User: Which surface of this DUF4102 domain-containing protein does the minibinder cover?

Target: MPLKDVEIKAAKPGAKPLRMFDGGGMYLEVMPDEAKYWRLKYRYAGKEKRLAFGVYPEVSLKAARELRDKARELLRQGVDPGEHRKTVKTA

Starting binder: GEEEERRWFEEARRPFRRALRRYLRSPPSDAAAEADLESVARRLAARGGEFGAFFYLYFSEVVEKRQ

Computed backbone of the complex, before any changes:
Amino acid sequence: MPLKDVEIKAAKPGAKPLRMFDGGGMYLEVMPDEAKYWRLKYRYAGKEKRLAFGVYPEVSLKAARELRDKARELLRQGVDPGEHRKTVKTA
Amino acid sequence: GEEEERRWFEEARRPFRRALRRYLRSPPSDAAAEADLESVARRLAARGGEFGAFFYLYFSEVVEKRQ
């Protein structure tokens, strides 16, 4: 596996966000204030898009990978994971 | 901006965690508990942005795994 928890815990933030890639378009973004956000970069309908999978360690590396795999399966089915089952409360 | 989105997300996690705990403490067949969690997840997801989608995606994954 590309990332391990030991690498994440050892990560030191700098003046700019640090991106630690796990594969499949997913990375952990370590912010200068030490917050760590799971991100997925993907393409849909010809556009580059991003979504978040929450905060490490509340969302574990395992849980983030499961969300990535779910999002990527939705993409294979032609569904935007950023809009999946999203129903705006309609008027 | 991005910092405002993160602040919102930090606050939004509280009601989501409460509904999630209630659902996970209920029998998997408890349709009312599942519906409550789904309602919270949809409301948070409707806000949009990069963080909003997390709530519905995570809800969907949790329910799928319990079945």
């Amino acid at each position: 596996m590309p990332l391990k928890d030991v690498e994440i815990k050892a990560a030191k933030p700098g003046a700019k966000p640090l991106r630690m890639f796990d594969g499949g378009g997913m990375y952990l973004e370590v912010m200068p204030d030490e917050a760590k956000y799971w991100r997925l970069k993907y393409r849909y309908a010809g556009k580059e898009k991003r979504l978040a999978f929450g905060v490490y360690p509340e969302v574990s590396l395992k849980a983030a990978r499961e969300l990535r795999d779910k999002a990527r399966e939705l993409l294979r089915q032609g569904v935007d994971p950023g809009e999946h089952r999203k129903t705006v409360k309609t008027a | 901006g991005e910092e405002e989105e993160r602040r919102w997300f930090e606050e939004a996690r509280r009601p989501f965690r409460r509904a999630l705990r209630r659902y996970l403490r209920s029998p998997p067949s408890d349709a009312a508990a599942e519906a409550d969690l789904e309602s919270v997840a949809r409301r948070l997801a409707a806000r949009g942005g990069e963080f909003g989608a997390f709530f519905y995606l995570y809800f969907s994954e949790v329910v799928e795994k319990r079945q």

Model: It covers a sheet face and a neighboring helix. The target's Tyr37, Ala52, Phe53, Gly54 and Leu67 form a largely nonpolar patch, bordered by charged Arg39, Arg50, Glu58, Glu66 and Lys70. The binder lays its first and third helices across it. All structures and binding outcomes here are computed, not measured.

User: In the first round, how would F9V, F51H and E64D change the interaction?

Model: They are predicted to weaken it greatly, leaving no reliable pose. The binder's Phe9 and Phe51 both rest against target Tyr37, while its Glu64 forms a salt bridge with target Lys70. Smaller or more polar replacements may spoil that packing, and the shorter aspartate may fall short of the lysine. The starting sequence remains the working design.

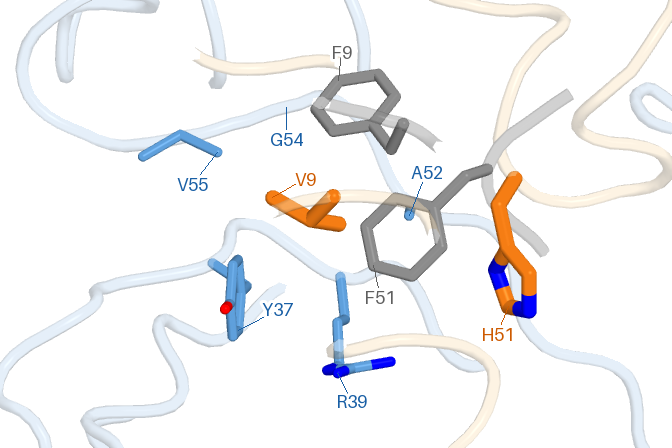
F51H and F9V near target Tyr37, Arg39 and Val55, with old side chains gray, new ones orange and target residues blue. Here and below, any dashes link polar atoms that lie close in one sampled model; a bond that most other predictions lack is treated as absent in the text.

User: How would binding shift if the binder took on E2I and E10I?

Model: It would likely weaken, by the prediction. Binder Glu2 gives up its salt bridge to target Arg39, and binder Glu10 trades a hydrogen bond to target Tyr37 for a glancing contact. Isoleucine can supply neither polar interaction, which plausibly explains the loss. Neither edit is kept.

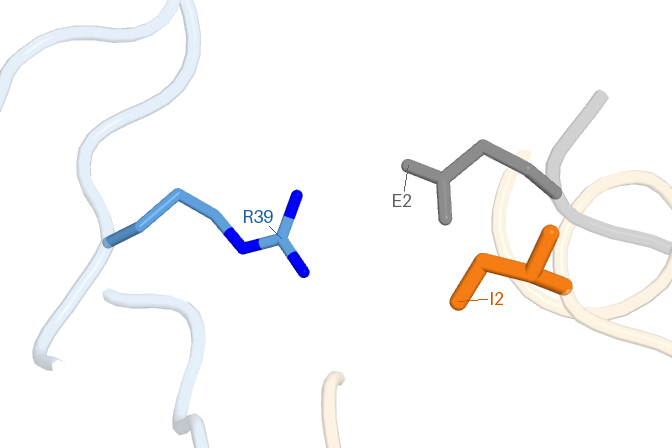
E2I beside target Arg39.

User: Sort F54R with Y56D into one of three bins: stronger binder, weaker binder, or no change.

Model: A much weaker binder is predicted, with no dependable placement. Binder Phe54 normally nestles among target Phe53, Gly54, Val59 and Leu67, and binder Tyr56 lies against target His84 and Arg85. Removing both rings and putting a charge on the nonpolar patch is probably costly. The working design stands.

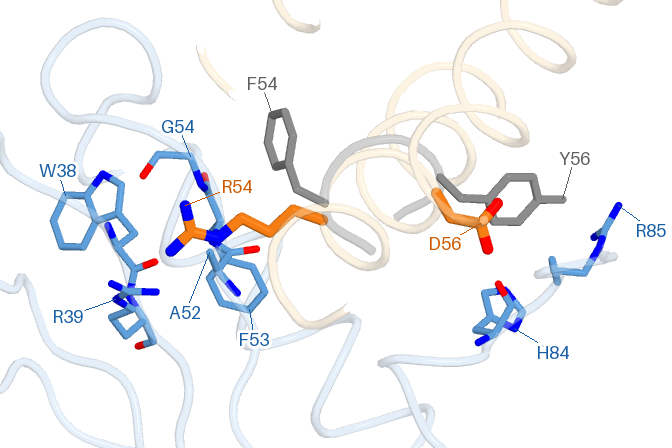
F54R and Y56D laid onto the earlier pose, near target Phe53, Gly54, His84 and Arg85.

User: Does the R17M, Y56N and L57A variant hold the target more tightly?

Model: Seemingly not; its predicted grip loosens sharply, and its position becomes uncertain. The edits remove binder Arg17's charge pairing with target Glu58, the ring beside target His84, and binder Leu57's packing against target Phe53 and Lys70. Any of these could matter, and all three edits are dropped.

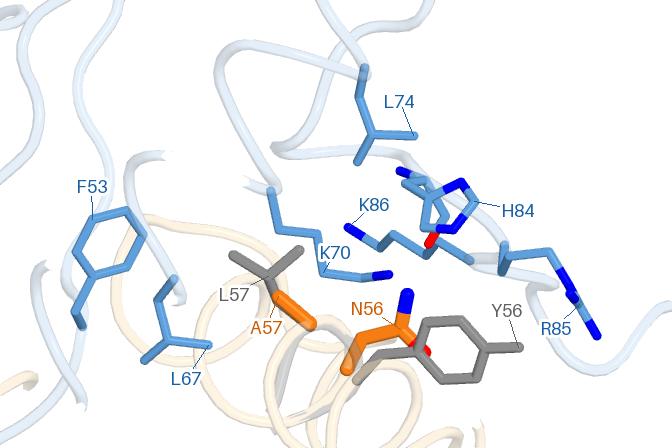
L57A and Y56N superimposed on the earlier pose, near target Phe53, Lys70, His84 and Arg85.

User: True or false: F54I with E61R would cost some binding.

Model: True, predicted binding drops. Binder Arg61 turns a like-charge encounter with target Glu66 into a salt bridge. However, binder Ile54 keeps only target Phe53 and Leu67, losing Gly54 and Val59. The missing ring may outweigh the better charge match, and the pair is set aside.

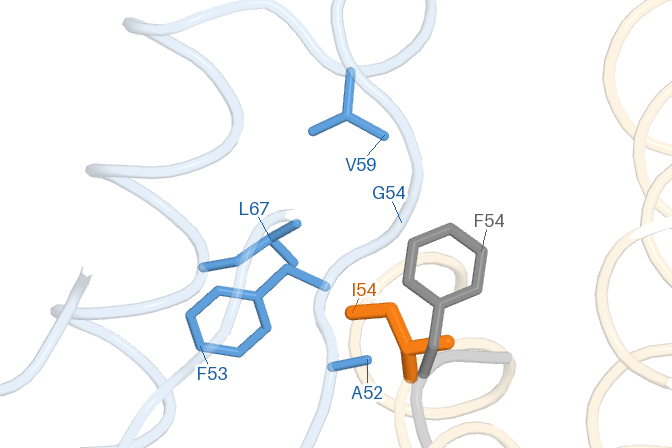
F54I among target Phe53, Gly54, Val59 and Leu67.

User: How would R13D, A46S and S60E change the interaction?

Model: They are expected to weaken it severely, and no clear pose emerges. Binder Arg13 pairs with target Glu58, so aspartate there probably replaces attraction with repulsion. Binder Ser60's hydrogen bond to target Lys70 also goes, while binder Ala46 only grazes target Lys86 to begin with. Nothing carries forward.

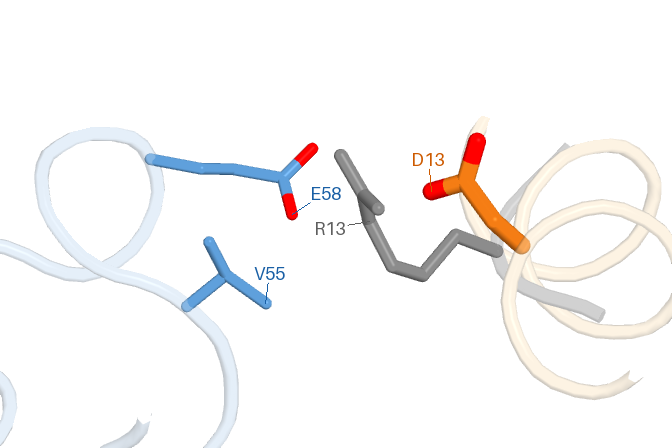
R13D placed on the earlier pose, beside target Val55 and Glu58.

User: How would binding shift with E50A and F54Y?

Model: It would likely weaken a great deal, with no trustworthy pose in the prediction. Alanine cannot maintain binder Glu50's salt bridges to target Arg39 and Arg50. Tyrosine brings a hydroxyl to the patch around target Phe53, where it may lack a hydrogen-bond partner. Both edits are discarded.

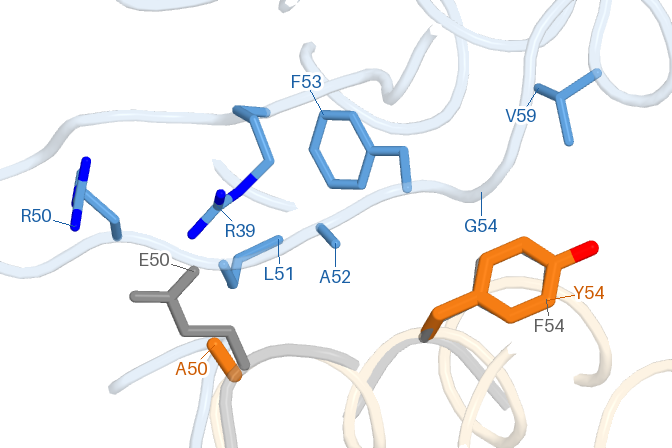
F54Y and E50A with target Arg39, Arg50, Phe53 and Gly54.

User: Which bin fits E2D with E61Y: stronger, weaker, or no change?

Model: Stronger, as modelled. Binder Tyr61 replaces an acid close to target Glu66, hydrogen-bonds to that residue and packs along it, Leu67 and Lys70. Binder Asp2 bridges to target Arg50 as well as Arg39 and no longer crowds target Glu29. Either edit could help by easing repulsion, and both enter the working design.

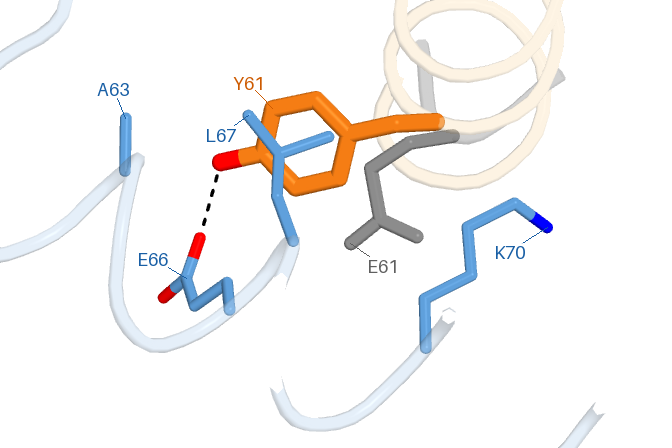
E61Y against target Glu66, Leu67 and Lys70.

User: Does the D2E and L57F variant hold on more tightly?

Model: Seemingly yes, in the prediction. Binder Phe57 keeps leucine's contacts with target Phe53, Leu67 and Lys70 and extends to Leu51, Ala71 and Leu74. Binder Glu2 retains both salt bridges but again sits near target Glu29. Fuller nonpolar packing by the ring seems the likelier cause, though this round doesn't isolate it. Both edits are kept.

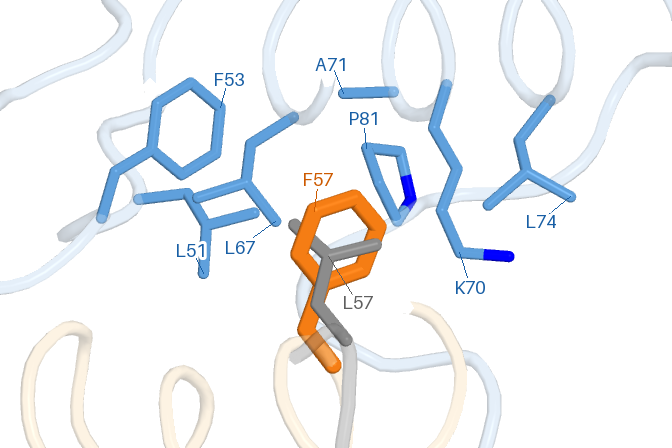
L57F surrounded by target Leu51, Phe53, Leu67, Lys70, Ala71 and Leu74.

User: True or false: R42A, S60H and E64S would cost some binding.

Model: True, and the predicted loss is large. Binder Ser64 merely brushes target Lys70, where glutamate makes a salt bridge. Binder position 60 stays marginal, and Ala42 removes a positive charge near target Arg85. The broken bridge is the most evident suspect, and the working design is unchanged.

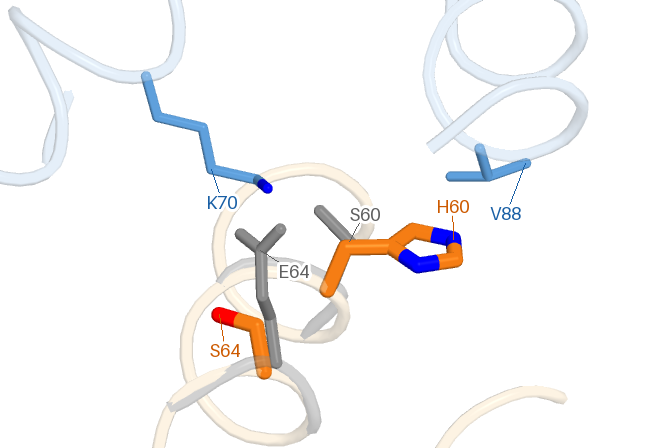
S60H and E64S near target Lys70 and Val88.

User: How would R13H, F54A and Y56M alter the interaction?

Model: They are predicted to weaken it greatly. Binder Ala54 touches target Phe53 but loses Ala52 and Gly54, while binder His13 offers target Glu58 a hydrogen bond instead of a salt bridge. Binder Met56 reaches beyond target Arg85 to Lys86 and Thr87, but gains at the edge apparently cannot offset those losses. None is adopted.

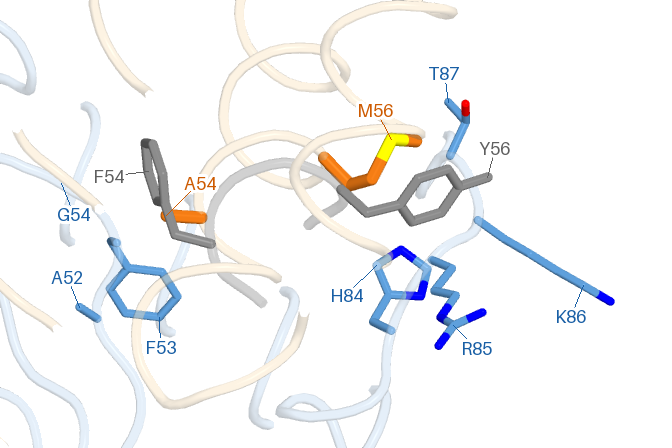
F54A and Y56M with target Ala52, Phe53, Gly54, Arg85, Lys86 and Thr87.

User: How would binding shift if the binder took on D30S, R42Q and E50D?

Model: It would probably strengthen, by the prediction. Binder Gln42 makes no lasting contact but removes a positive charge near target Arg85, possibly relieving repulsion. Binder Asp50 keeps the salt bridge to target Arg39 and the backbone hydrogen bond to Ala52, losing the bridge to Arg50. Binder loop position 30 stays off the interface. The contacts don't settle the cause, but all three join the working design.

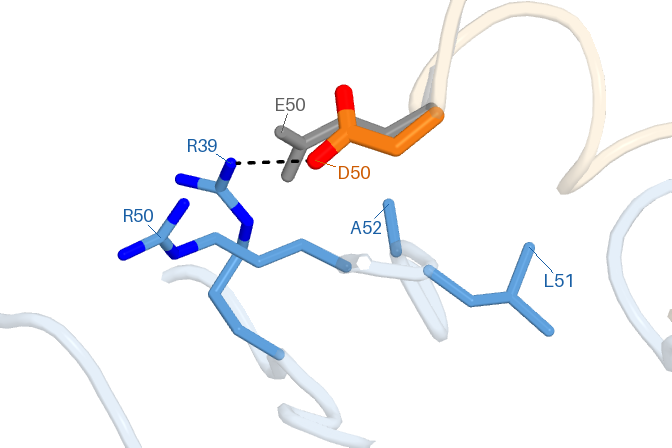
E50D beside target Arg39, Arg50, Leu51 and Ala52.

User: Sort Q42S, D50E and G52A: stronger, weaker, or no change?

Model: Essentially no change is predicted. Binder Glu50 regains the bridge to target Arg50 but loses contact with Leu51, while the binder's positions 42 and 52 remain unengaged. This suggests that either acid can serve at position 50. The working design retains Gln42, Asp50 and Gly52.

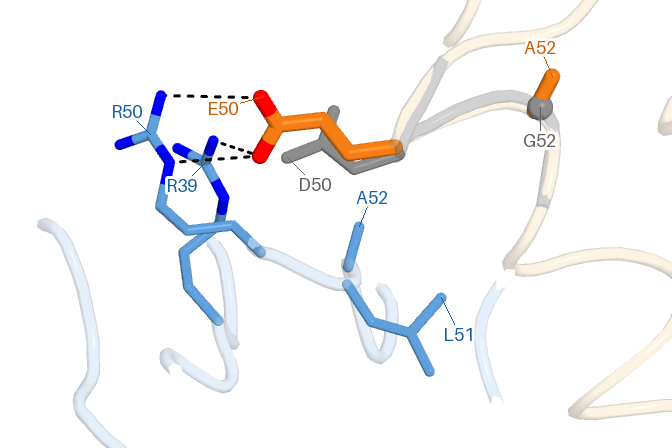
D50E and G52A with target Arg39, Arg50, Leu51 and Ala52.

User: Does the E2K, A45S and E64K variant grip more tightly?

Model: Seemingly not; its modelled grip is far looser. The salt bridges to target Arg39 and Lys70 vanish, and binder Lys2 lands near target Arg19, another positive charge. Binder Tyr61 also loses target Glu66. The charge reversals probably outweigh binder Ser45's new contact with target His84, and the edits are dropped.

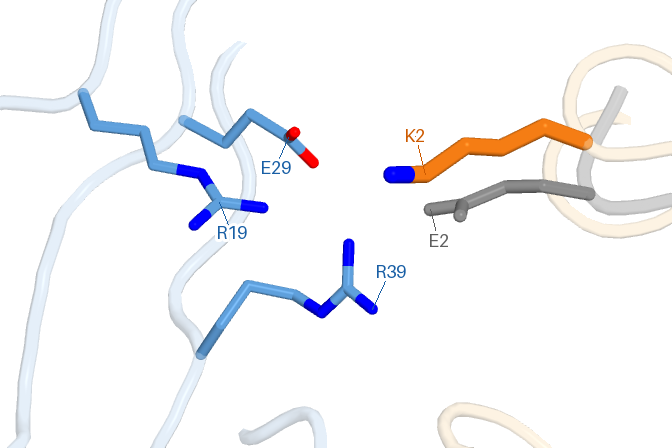
E2K near target Arg19, Glu29 and Arg39.

User: True or false: D50E, F54Y and E64S would cost some binding.

Model: True, a large loss is expected. Binder Tyr54 loses contact with target Ala52, and binder Ser64 lets go of target Lys70. Binder Glu50 bridges to target Arg39 and Arg50 and appears tolerated in other rounds, so suspicion falls on the other two edits. The working design stays.

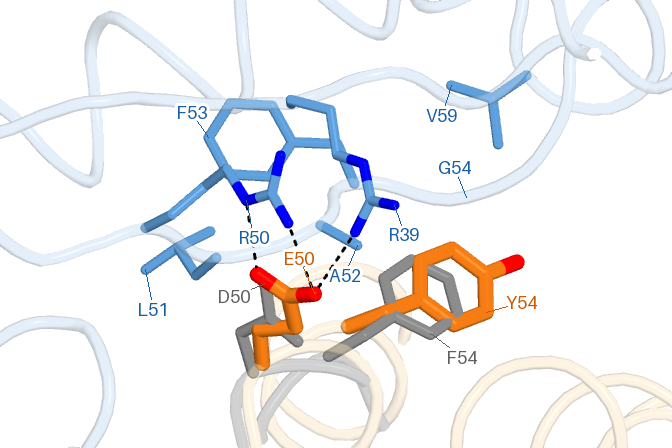
D50E and F54Y among target Arg39, Arg50, Ala52, Phe53 and Gly54.

User: How would R13E, D50A and E64N change the interaction?

Model: They are predicted to weaken it drastically, leaving the pose unresolved. The original side chains pair with target Glu58, Arg39 and Lys70, respectively. Reversing the first charge and neutralizing the others probably undoes the charge matching around the patch. None is kept.

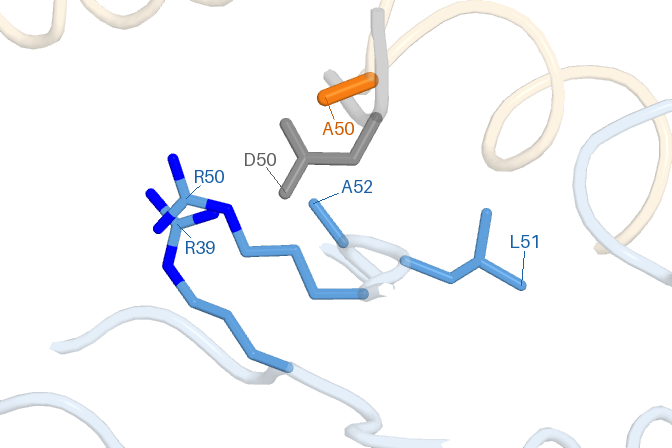
D50A beside target Arg39, Arg50, Leu51 and Ala52.

User: Which design comes out best overall?

Model: The one carrying D30S, R42Q, E50D, L57F and E61Y, with position 2 back at glutamate. It is predicted to bind far better than the start, with a confidently modelled interface.

Final binder: GEEEERRWFEEARRPFRRALRRYLRSPPSSAAAEADLESVAQRLAARGGDFGAFFYFYFSYVVEKRQ

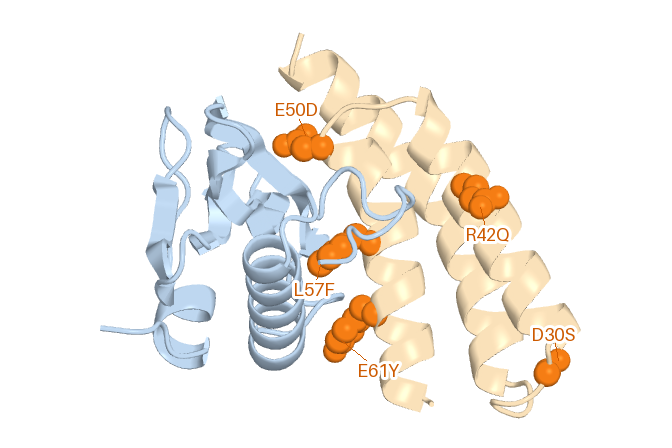
The final complex, with the target pale blue, the binder pale orange and side chains that differ from the start as orange spheres.

User: What does this target want from a binder?

Model: The predictions favor an aromatic face on the binder's third helix: Phe54 over target Phe53 and Gly54, Phe57 between target Leu51 and Leu67, and Tyr61 hydrogen-bonded to target Glu66. The best design also keeps its Phe9 and Phe51 against target Tyr37, its Glu10 hydrogen-bonded to that tyrosine, and its Tyr56 beside target Arg85.

Around that core, they favor complementary charges: acids at binder positions 2 and 50 for target Arg39, glutamate at 64 for target Lys70, and arginines at 13 and 17 for target Glu58. A neutral residue at binder position 42 may also help.

They disfavor variants that remove or reverse those paired charges, and every variant replacing binder Phe54 fares worse, even with tyrosine. Because the edits come in groups, each single-position preference remains an inference.